An arginine, set between a proline and a second arginine at the start of a short helix, is the landmark of this site on the bacterial small ribosomal subunit protein bS18. More arginines and lysines lie nearby, along with a few isoleucines and small residues.

Target sequence: MARDNGNKDRDGKRPNGGRNRKMKRKICSFCMEKSESIDYKDINKLRKYVTERGKILPRRISGNCAKHQRELTIAIKRARNIALLPFTTE

Starting design, a 90-residue minibinder: DDEILDMVDDLARDILLEADEISPELERYINRLYELEDKLMDEDYDDDDVYAEMISGLSSLRNYIRRKGMKNLFPFLRRIDAVIARIRAQ

Folding the sequences together gives this model.
Amino acid sequence: MARDNGNKDRDGKRPNGGRNRKMKRKICSFCMEKSESIDYKDINKLRKYVTERGKILPRRISGNCAKHQRELTIAIKRARNIALLPFTTE
Amino acid sequence: DDEILDMVDDLARDILLEADEISPELERYINRLYELEDKLMDEDYDDDDVYAEMISGLSSLRNYIRRKGMKNLFPFLRRIDAVIARIRAQ
């Protein structure tokens, strides 16, 4: 309880950790949506997680949790295999 | 260090994209690497301990790929070793 001291981190009810390190935590959008799965046919949503060169954004940038980053990668892989999304231009 | 996290994230993504079949075992190796990334951002964990676990996880993934004869993933064996070397060099 405490007392406290309403310090700057008071509303830091964000998932702990990470403190003031360089890495900024973002909230996983898929967790917030509470969706059952990531639809590989929802191209407009998938495009939000790839660069203009077609590379999948790293977790540091996307903010996705481990589970959803893996599912997103697999969804993008499927979309590429059926030509709904381009492969990288590298 | 952001470089190591980027290297691990890129490695996990690229392995998932190149694998012919994503077995439950492969998913567990990838998920462990992601979980260790999260621990590095969490102040409750000693970074040195987490890096040691990361080397172990990377080594186990390397051995799994080789043992299963996943030839399309053999180019990643060198990338895994490079990440391990980078961790040890810090």

Every structure and outcome here comes from computer prediction, and none has been checked by experiment. Each step makes one or more substitutions in the binder, working from the running best, which at first is the starting design.

Carrying glutamate in place of Ala19 and tyrosine in place of Asp47, the complex is predicted to be less stable than with the running best. Neither Ala19, in a loop, nor Asp47, in the third helix, has a consistent partner on the target. The variant cannot be placed with confidence, so contacts offer no explanation, and both substitutions are dropped.

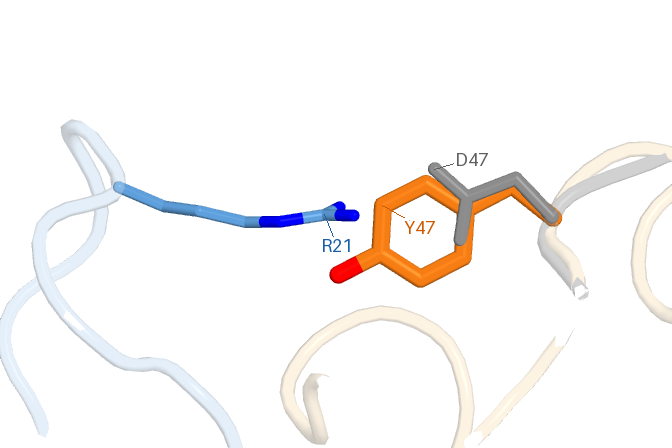
Tyrosine in place of Asp47 near the target's Arg21, overlaid on the earlier pose, with the old side chain gray, the new one orange and target residues blue. The close-ups each come from a single predicted structure, whose polar contacts are dashed; the text follows the consensus of the predictions, so the two can differ.

Modelling glutamine in place of Ala19 with lysine in place of Asp38 suggests much poorer binding. Asp38, in the second helix, grazes the target's Arg59 beforehand, and the variant has no reliable pose. A lysine there might repel the arginine, but its effect cannot be separated from the glutamine's. Neither stays.

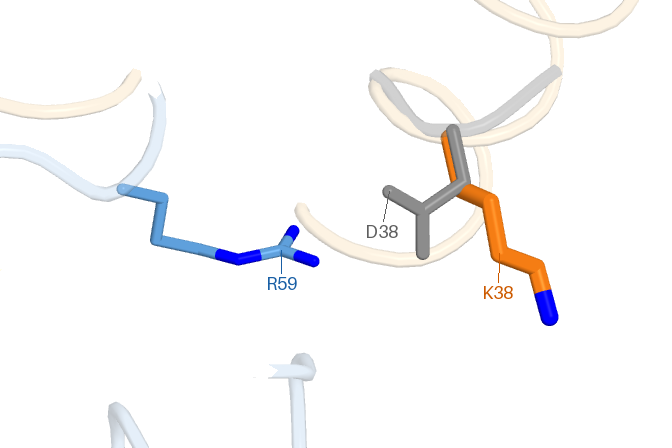
Lysine in place of Asp38, overlaid on the earlier pose, with the target's Arg59.

Introduced together, glutamate in place of Leu17 and tyrosine in place of Asp38 are a predicted setback for binding. Leu17, in the first helix, has no regular contact to lose at this stage, while Asp38 has only its faint one with the target's Arg59. The variant's placement is uncertain, the cause is unclear, and the pair is discarded.

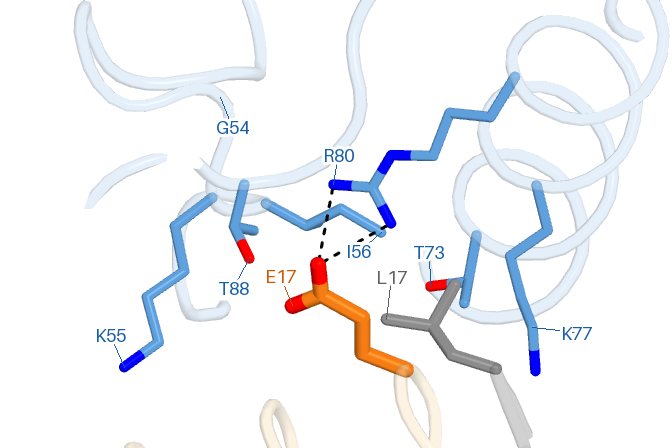
Glutamate in place of Leu17, with target residues including Ile56, Thr73 and Lys77.

Judged against the running best, valine in place of Ala19 confers diminished binding in the model. Again no dependable pose emerges. The loop may prefer a small residue, since every larger one tried here belongs to a weaker prediction, though only valine is tested alone. Alanine remains.

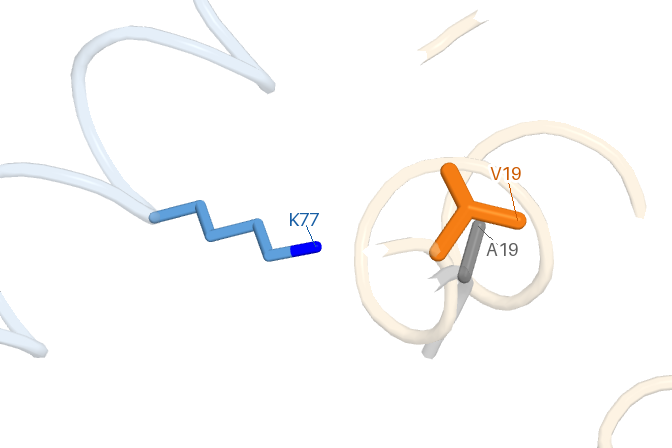
Valine in place of Ala19, with the target's Lys77.

Arginine in place of Glu27, when placed in the running best, shifts predicted binding very unfavorably. This second-helix glutamate has no settled contact, and the variant has no trustworthy pose. Turning a negative charge positive plausibly suits so basic a target badly, and the glutamate is kept.

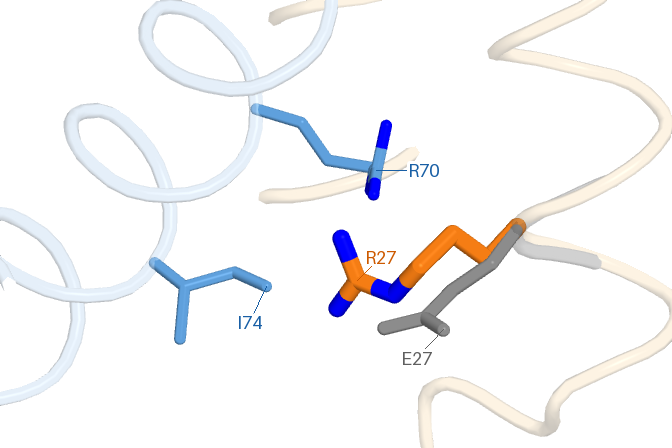
Arginine in place of Glu27, overlaid on the earlier pose, with the target's Arg70 and Ile74.

The computed affinity with tryptophan in place of Asn31 trails that of the running best. Asn31, a turn further along the second helix, makes no persistent contact, and the bulky ring brings no convincing docking arrangement. The contacts leave the decline unexplained, and the substitution is set aside.

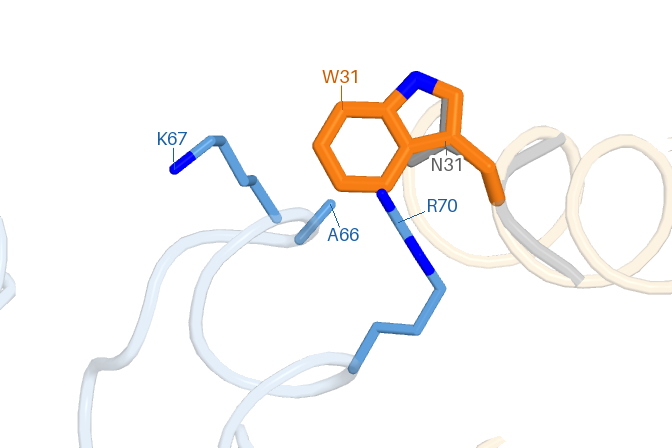
Tryptophan in place of Asn31, overlaid on the earlier pose, with the target's Ala66, Lys67 and Arg70.

Carrying threonine in place of Arg13, the modelled complex appears far more stable than with the running best. The arginine, in the first helix, has no lasting contact, whereas threonine nestles against the target's Ile56 and Thr73. The binder repositions: its Asp6 meets the target's Pro58, and its Asp10 and Glu27 form salt bridges with the target's Lys55 and Arg70, respectively. Removing a long, positive side chain probably lets the helix approach this basic surface, with threonine's methyl group suiting the isoleucine. This design becomes the running best.

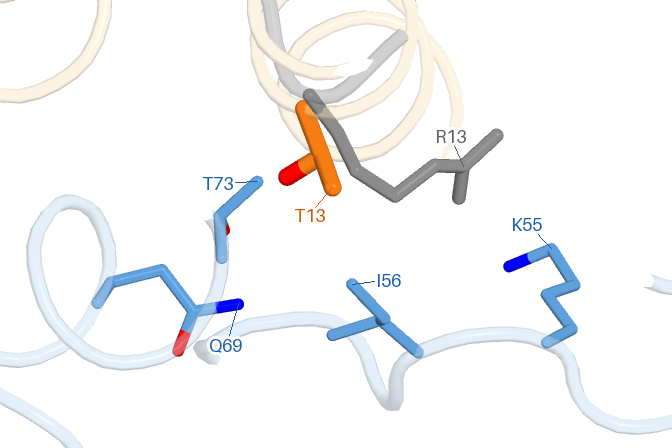
Threonine in place of Arg13, with the target's Lys55, Ile56, Gln69 and Thr73.

Modelling isoleucine in place of Asp9 with asparagine in place of Leu17 suggests much poorer binding. In the running best, Asp9 lies against the target's Pro58 and Arg59 and hydrogen bonds to that arginine's backbone. Leu17 now rests on the target's Ile56, Thr73 and Lys77, with a backbone hydrogen bond to the lysine. The variant cannot be docked reliably. Either a hydrophobic residue at the polar contact or a polar residue at the hydrophobic one could be responsible, and both are dropped.

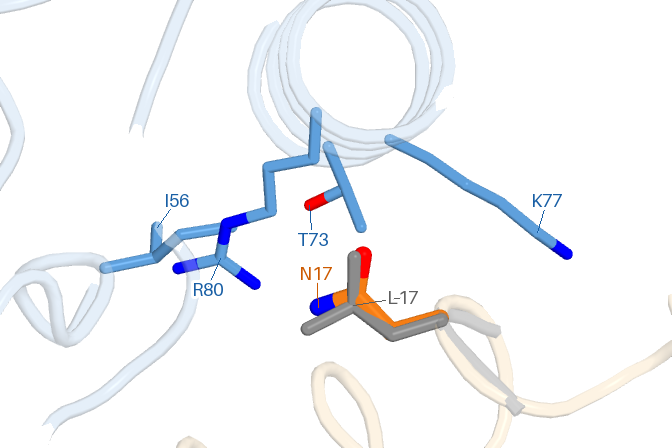
Asparagine in place of Leu17, overlaid on the earlier pose, with the target's Ile56, Thr73, Lys77 and Arg80.

Introduced together, tyrosine in place of Asp2 and asparagine in place of Asp9 are a predicted improvement for binding. Near the binder's N-terminus, tyrosine keeps the aspartate's contact with the target's Arg60 but gives up the salt bridge. Asn9 still touches the target's Pro58 and Arg59, without the hydrogen bond. As the pose adjusts, the binder's Ile30 reaches the target's Arg70 and its Glu43 the target's Lys22, while its Asp6 leaves the target's Pro58. An aromatic ring can lie favorably along an arginine, but neither substitution can be credited alone. Both are carried forward.

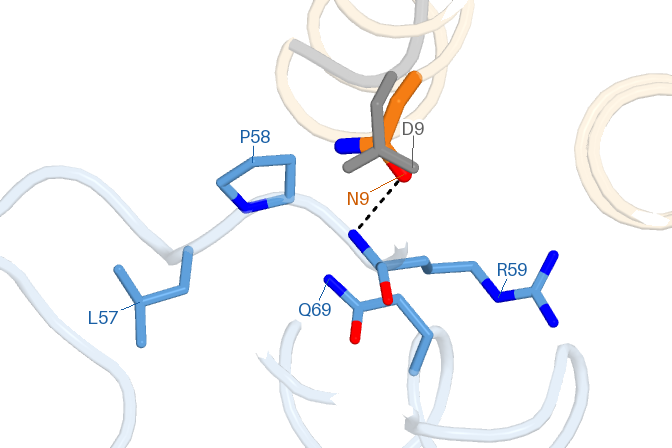
Asparagine in place of Asp9, with the target's Leu57, Pro58, Arg59 and Gln69.

Judged against the running best, glycine in place of Leu5 confers diminished predicted binding. The leucine, early in the first helix, leans on the target's Arg60, and glycine has no side chain to maintain that contact. Lost packing and glycine's tendency to loosen helices may both contribute. Leucine stays.

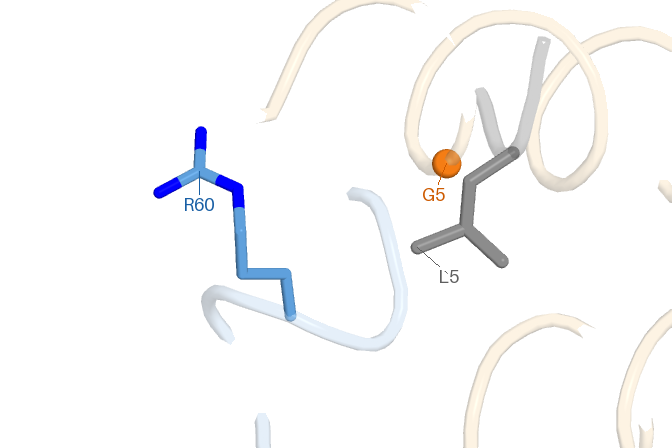
Glycine in place of Leu5, with the target's Arg60.

Aspartate in place of Glu43, when placed in the running best, leaves computed binding about where it was. From the loop after the second helix, glutamate lies against the target's Lys22, while the shorter aspartate only brushes the target's Arg21 and Lys22. This contact seems to contribute little, and the running best is unchanged.

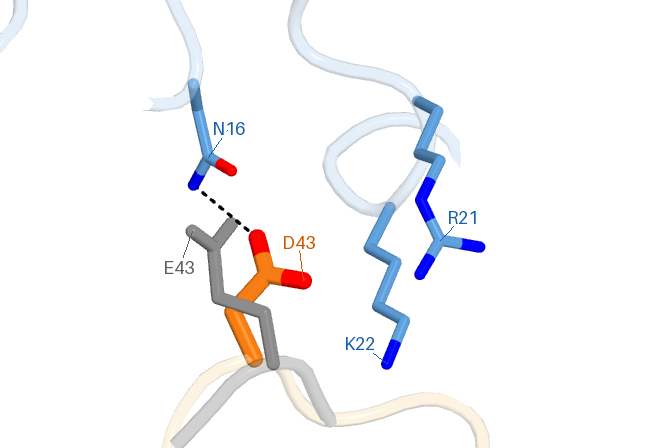
Aspartate in place of Glu43, with the target's Asn16, Arg21 and Lys22.

The predicted affinity with glutamate in place of Asp38 falls far behind that of the running best. Aspartate by now forms salt bridges with the target's Arg25 and Arg59, and glutamate retains only the one to Arg59. The binder's Glu37 gains contact with that arginine, but its Ile30 and Glu43 lose the target's Arg70 and Lys22. Since the charge is the same, the extra length probably disturbs the fit. Aspartate is retained.

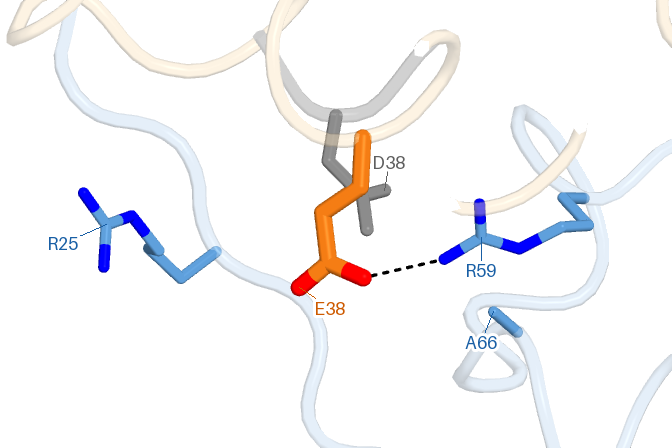
Glutamate in place of Asp38, with the target's Arg25, Arg59 and Ala66.

Carrying isoleucine in place of Leu17, the complex is predicted to be less stable than with the running best. Both residues touch the target's Ile56, Thr73 and Lys77 and make the backbone hydrogen bond to Lys77, so the contacts do not account for the difference. Isoleucine branches closer to the backbone and may fit the helix or the patch less comfortably. Leucine is kept.

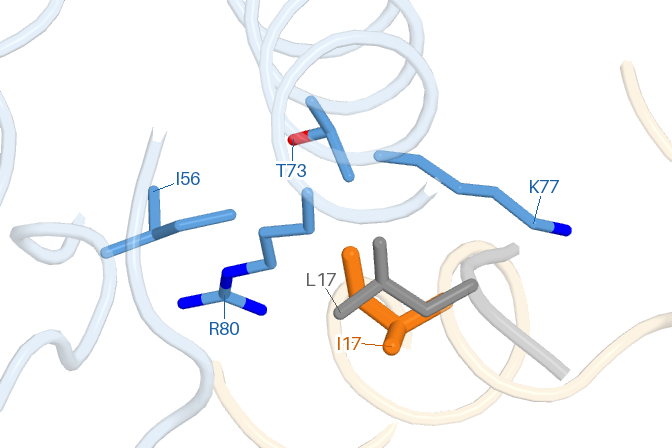
Isoleucine in place of Leu17, with the target's Ile56, Thr73, Lys77 and Arg80.

Modelling tryptophan in place of Tyr34 suggests much poorer binding. Either ring, projecting from the second helix, contacts the target's Arg59, Ala66, Gln69 and Arg70, and the backbone hydrogen bond to Arg59 persists. Elsewhere, however, the binder's Leu5 parts from the target's Arg60 and its Ile30 from the target's Arg70. The larger ring may prop the surfaces apart, and it is not adopted.

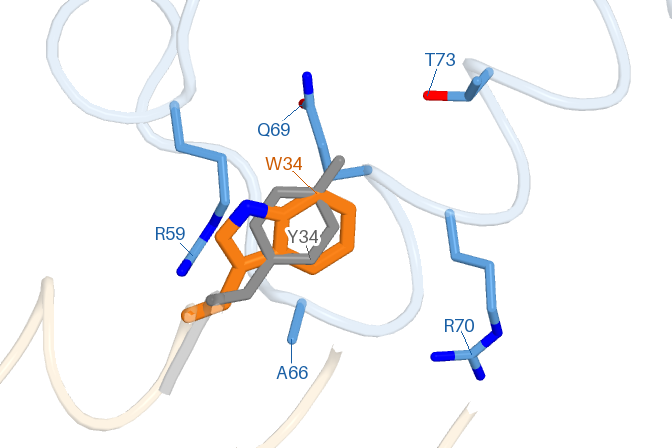
Tryptophan in place of Tyr34, with the target's Arg59, Ala66, Gln69, Arg70 and Thr73.

Introduced into this binder, aspartate in place of Asn31 is a predicted improvement for binding. Asparagine lies against the target's Arg70 and hydrogen bonds to it, while aspartate keeps the contact and forms a salt bridge. The pose moves, bringing the binder's Glu43 to the target's Asn20, separating its Ile30 from the target's Arg70 and breaking a salt bridge between its Glu37 and the target's Arg59. The gain probably comes from adding a complementary charge without adding bulk. This design becomes the running best.

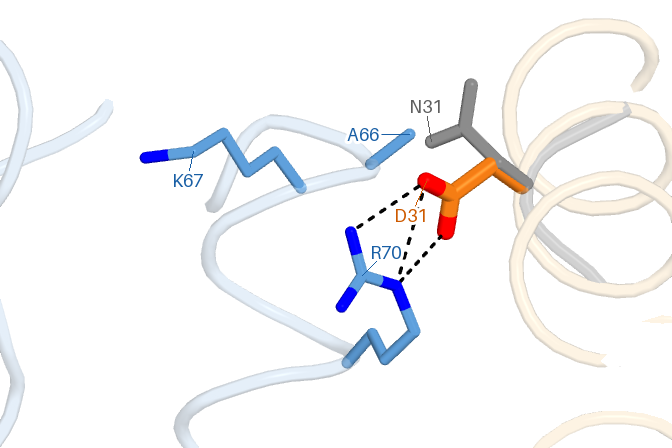
Aspartate in place of Asn31, with the earlier binder overlaid on the new pose beside the target's Ala66, Lys67 and Arg70.

Judged against the running best, phenylalanine in place of Glu18 confers essentially no change in modelled binding. At the end of the first helix, both residues merely skim the target's Lys77, which may be why such different chemistry matters so little. The binder's Glu43 loses the target's Asn20 at no evident cost. Glutamate remains.

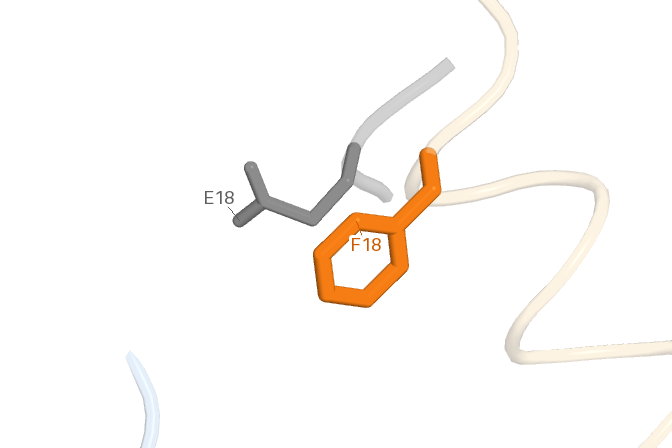
Phenylalanine in place of Glu18, with no target residue near enough to draw.

Isoleucine in place of Tyr34, when placed in the running best, shifts predicted binding very unfavorably. It preserves the backbone hydrogen bond to the target's Arg59 and the contacts with Arg59 and Ala66, but no longer reaches the target's Gln69 or Arg70. The binder moves, and its Glu43 leaves the target's Asn20. Taken with the tryptophan result, this suggests that the site needs tyrosine's particular size and shape, so tyrosine stays.

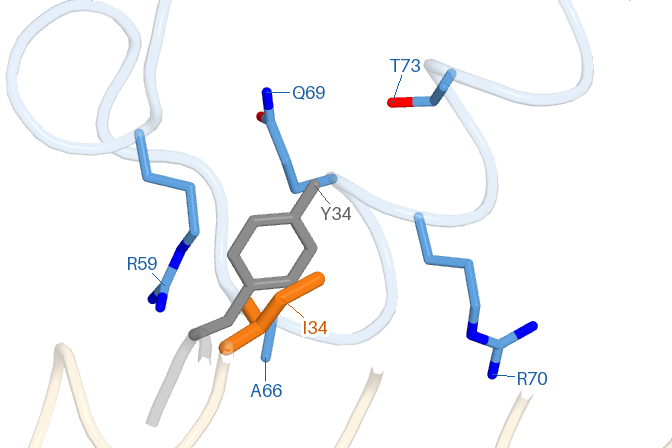
Isoleucine in place of Tyr34, with the target's Arg59, Ala66, Gln69, Arg70 and Thr73.

The expected affinity with aspartate in place of Glu18 and tyrosine in place of Glu27 trails that of the running best. Position 18 still only skims the target's Lys77, while Tyr27 touches the target's Arg70 without glutamate's salt bridge. The binder's Asn9 and Thr13 regain the target's Arg59 and Thr73, and its Glu37 again bridges to that arginine, but these do not compensate. The lost charge at 27 is the likelier cause, consistent with the earlier arginine substitution, though it is not isolated here. Neither substitution is kept.

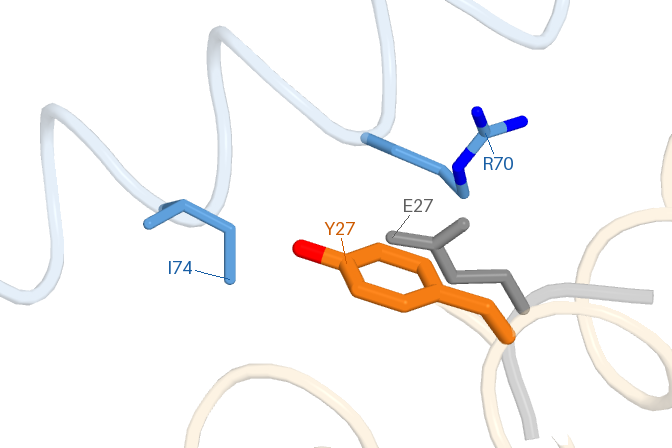
Tyrosine in place of Glu27, with the target's Arg70 and Ile74.

The best design overall carries tyrosine in place of Asp2, asparagine in place of Asp9, threonine in place of Arg13 and aspartate in place of Asn31. It is predicted to bind far better than the starting design, with a confidently modelled interface.

Final design: DYEILDMVNDLATDILLEADEISPELERYIDRLYELEDKLMDEDYDDDDVYAEMISGLSSLRNYIRRKGMKNLFPFLRRIDAVIARIRAQ

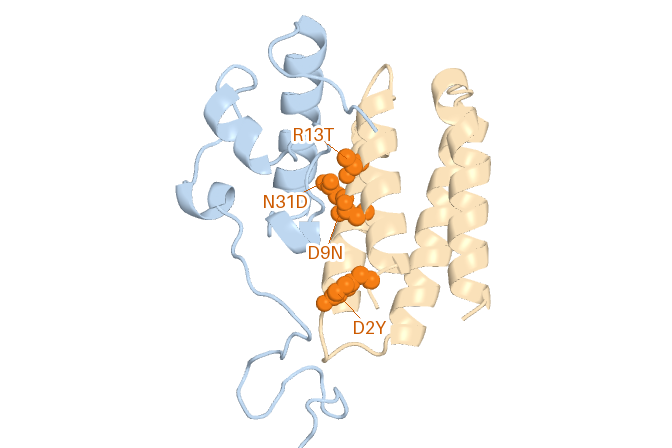
The whole final complex, with the target pale blue, the binder pale orange and side chains that differ from the start as orange spheres.

Against this target, the predictions favor a binder that combines well-placed acids with closely fitted uncharged side chains. On the first helix, they favor a small residue such as threonine at 13 and leucine at 17, both against the target's Ile56, with the leucine also covering its Thr73 and Lys77. The binder's Tyr2, Leu5 and Asp6 gather around the target's Arg60, and its Asn9 and Asp10 meet the target's Pro58 and Lys55. Of these, Tyr2 and Asn9 are supported only as a pair, and Asp6 and Asp10 are never varied.

On the second helix, the predictions favor tyrosine at 34, spanning the target's Arg59, Ala66, Gln69 and Arg70. Around it, they favor glutamate at 27 and aspartate at 31 for the target's Arg70, and the short acid aspartate at 38 for its Arg59. Binder positions 18 and 43 appear more forgiving, on limited evidence. The predictions argue against positive charge at 13 or 27, glycine at 5 and added bulk at 31, and even against close substitutes at the fitted positions: isoleucine at 17, tryptophan at 34 and glutamate at 38.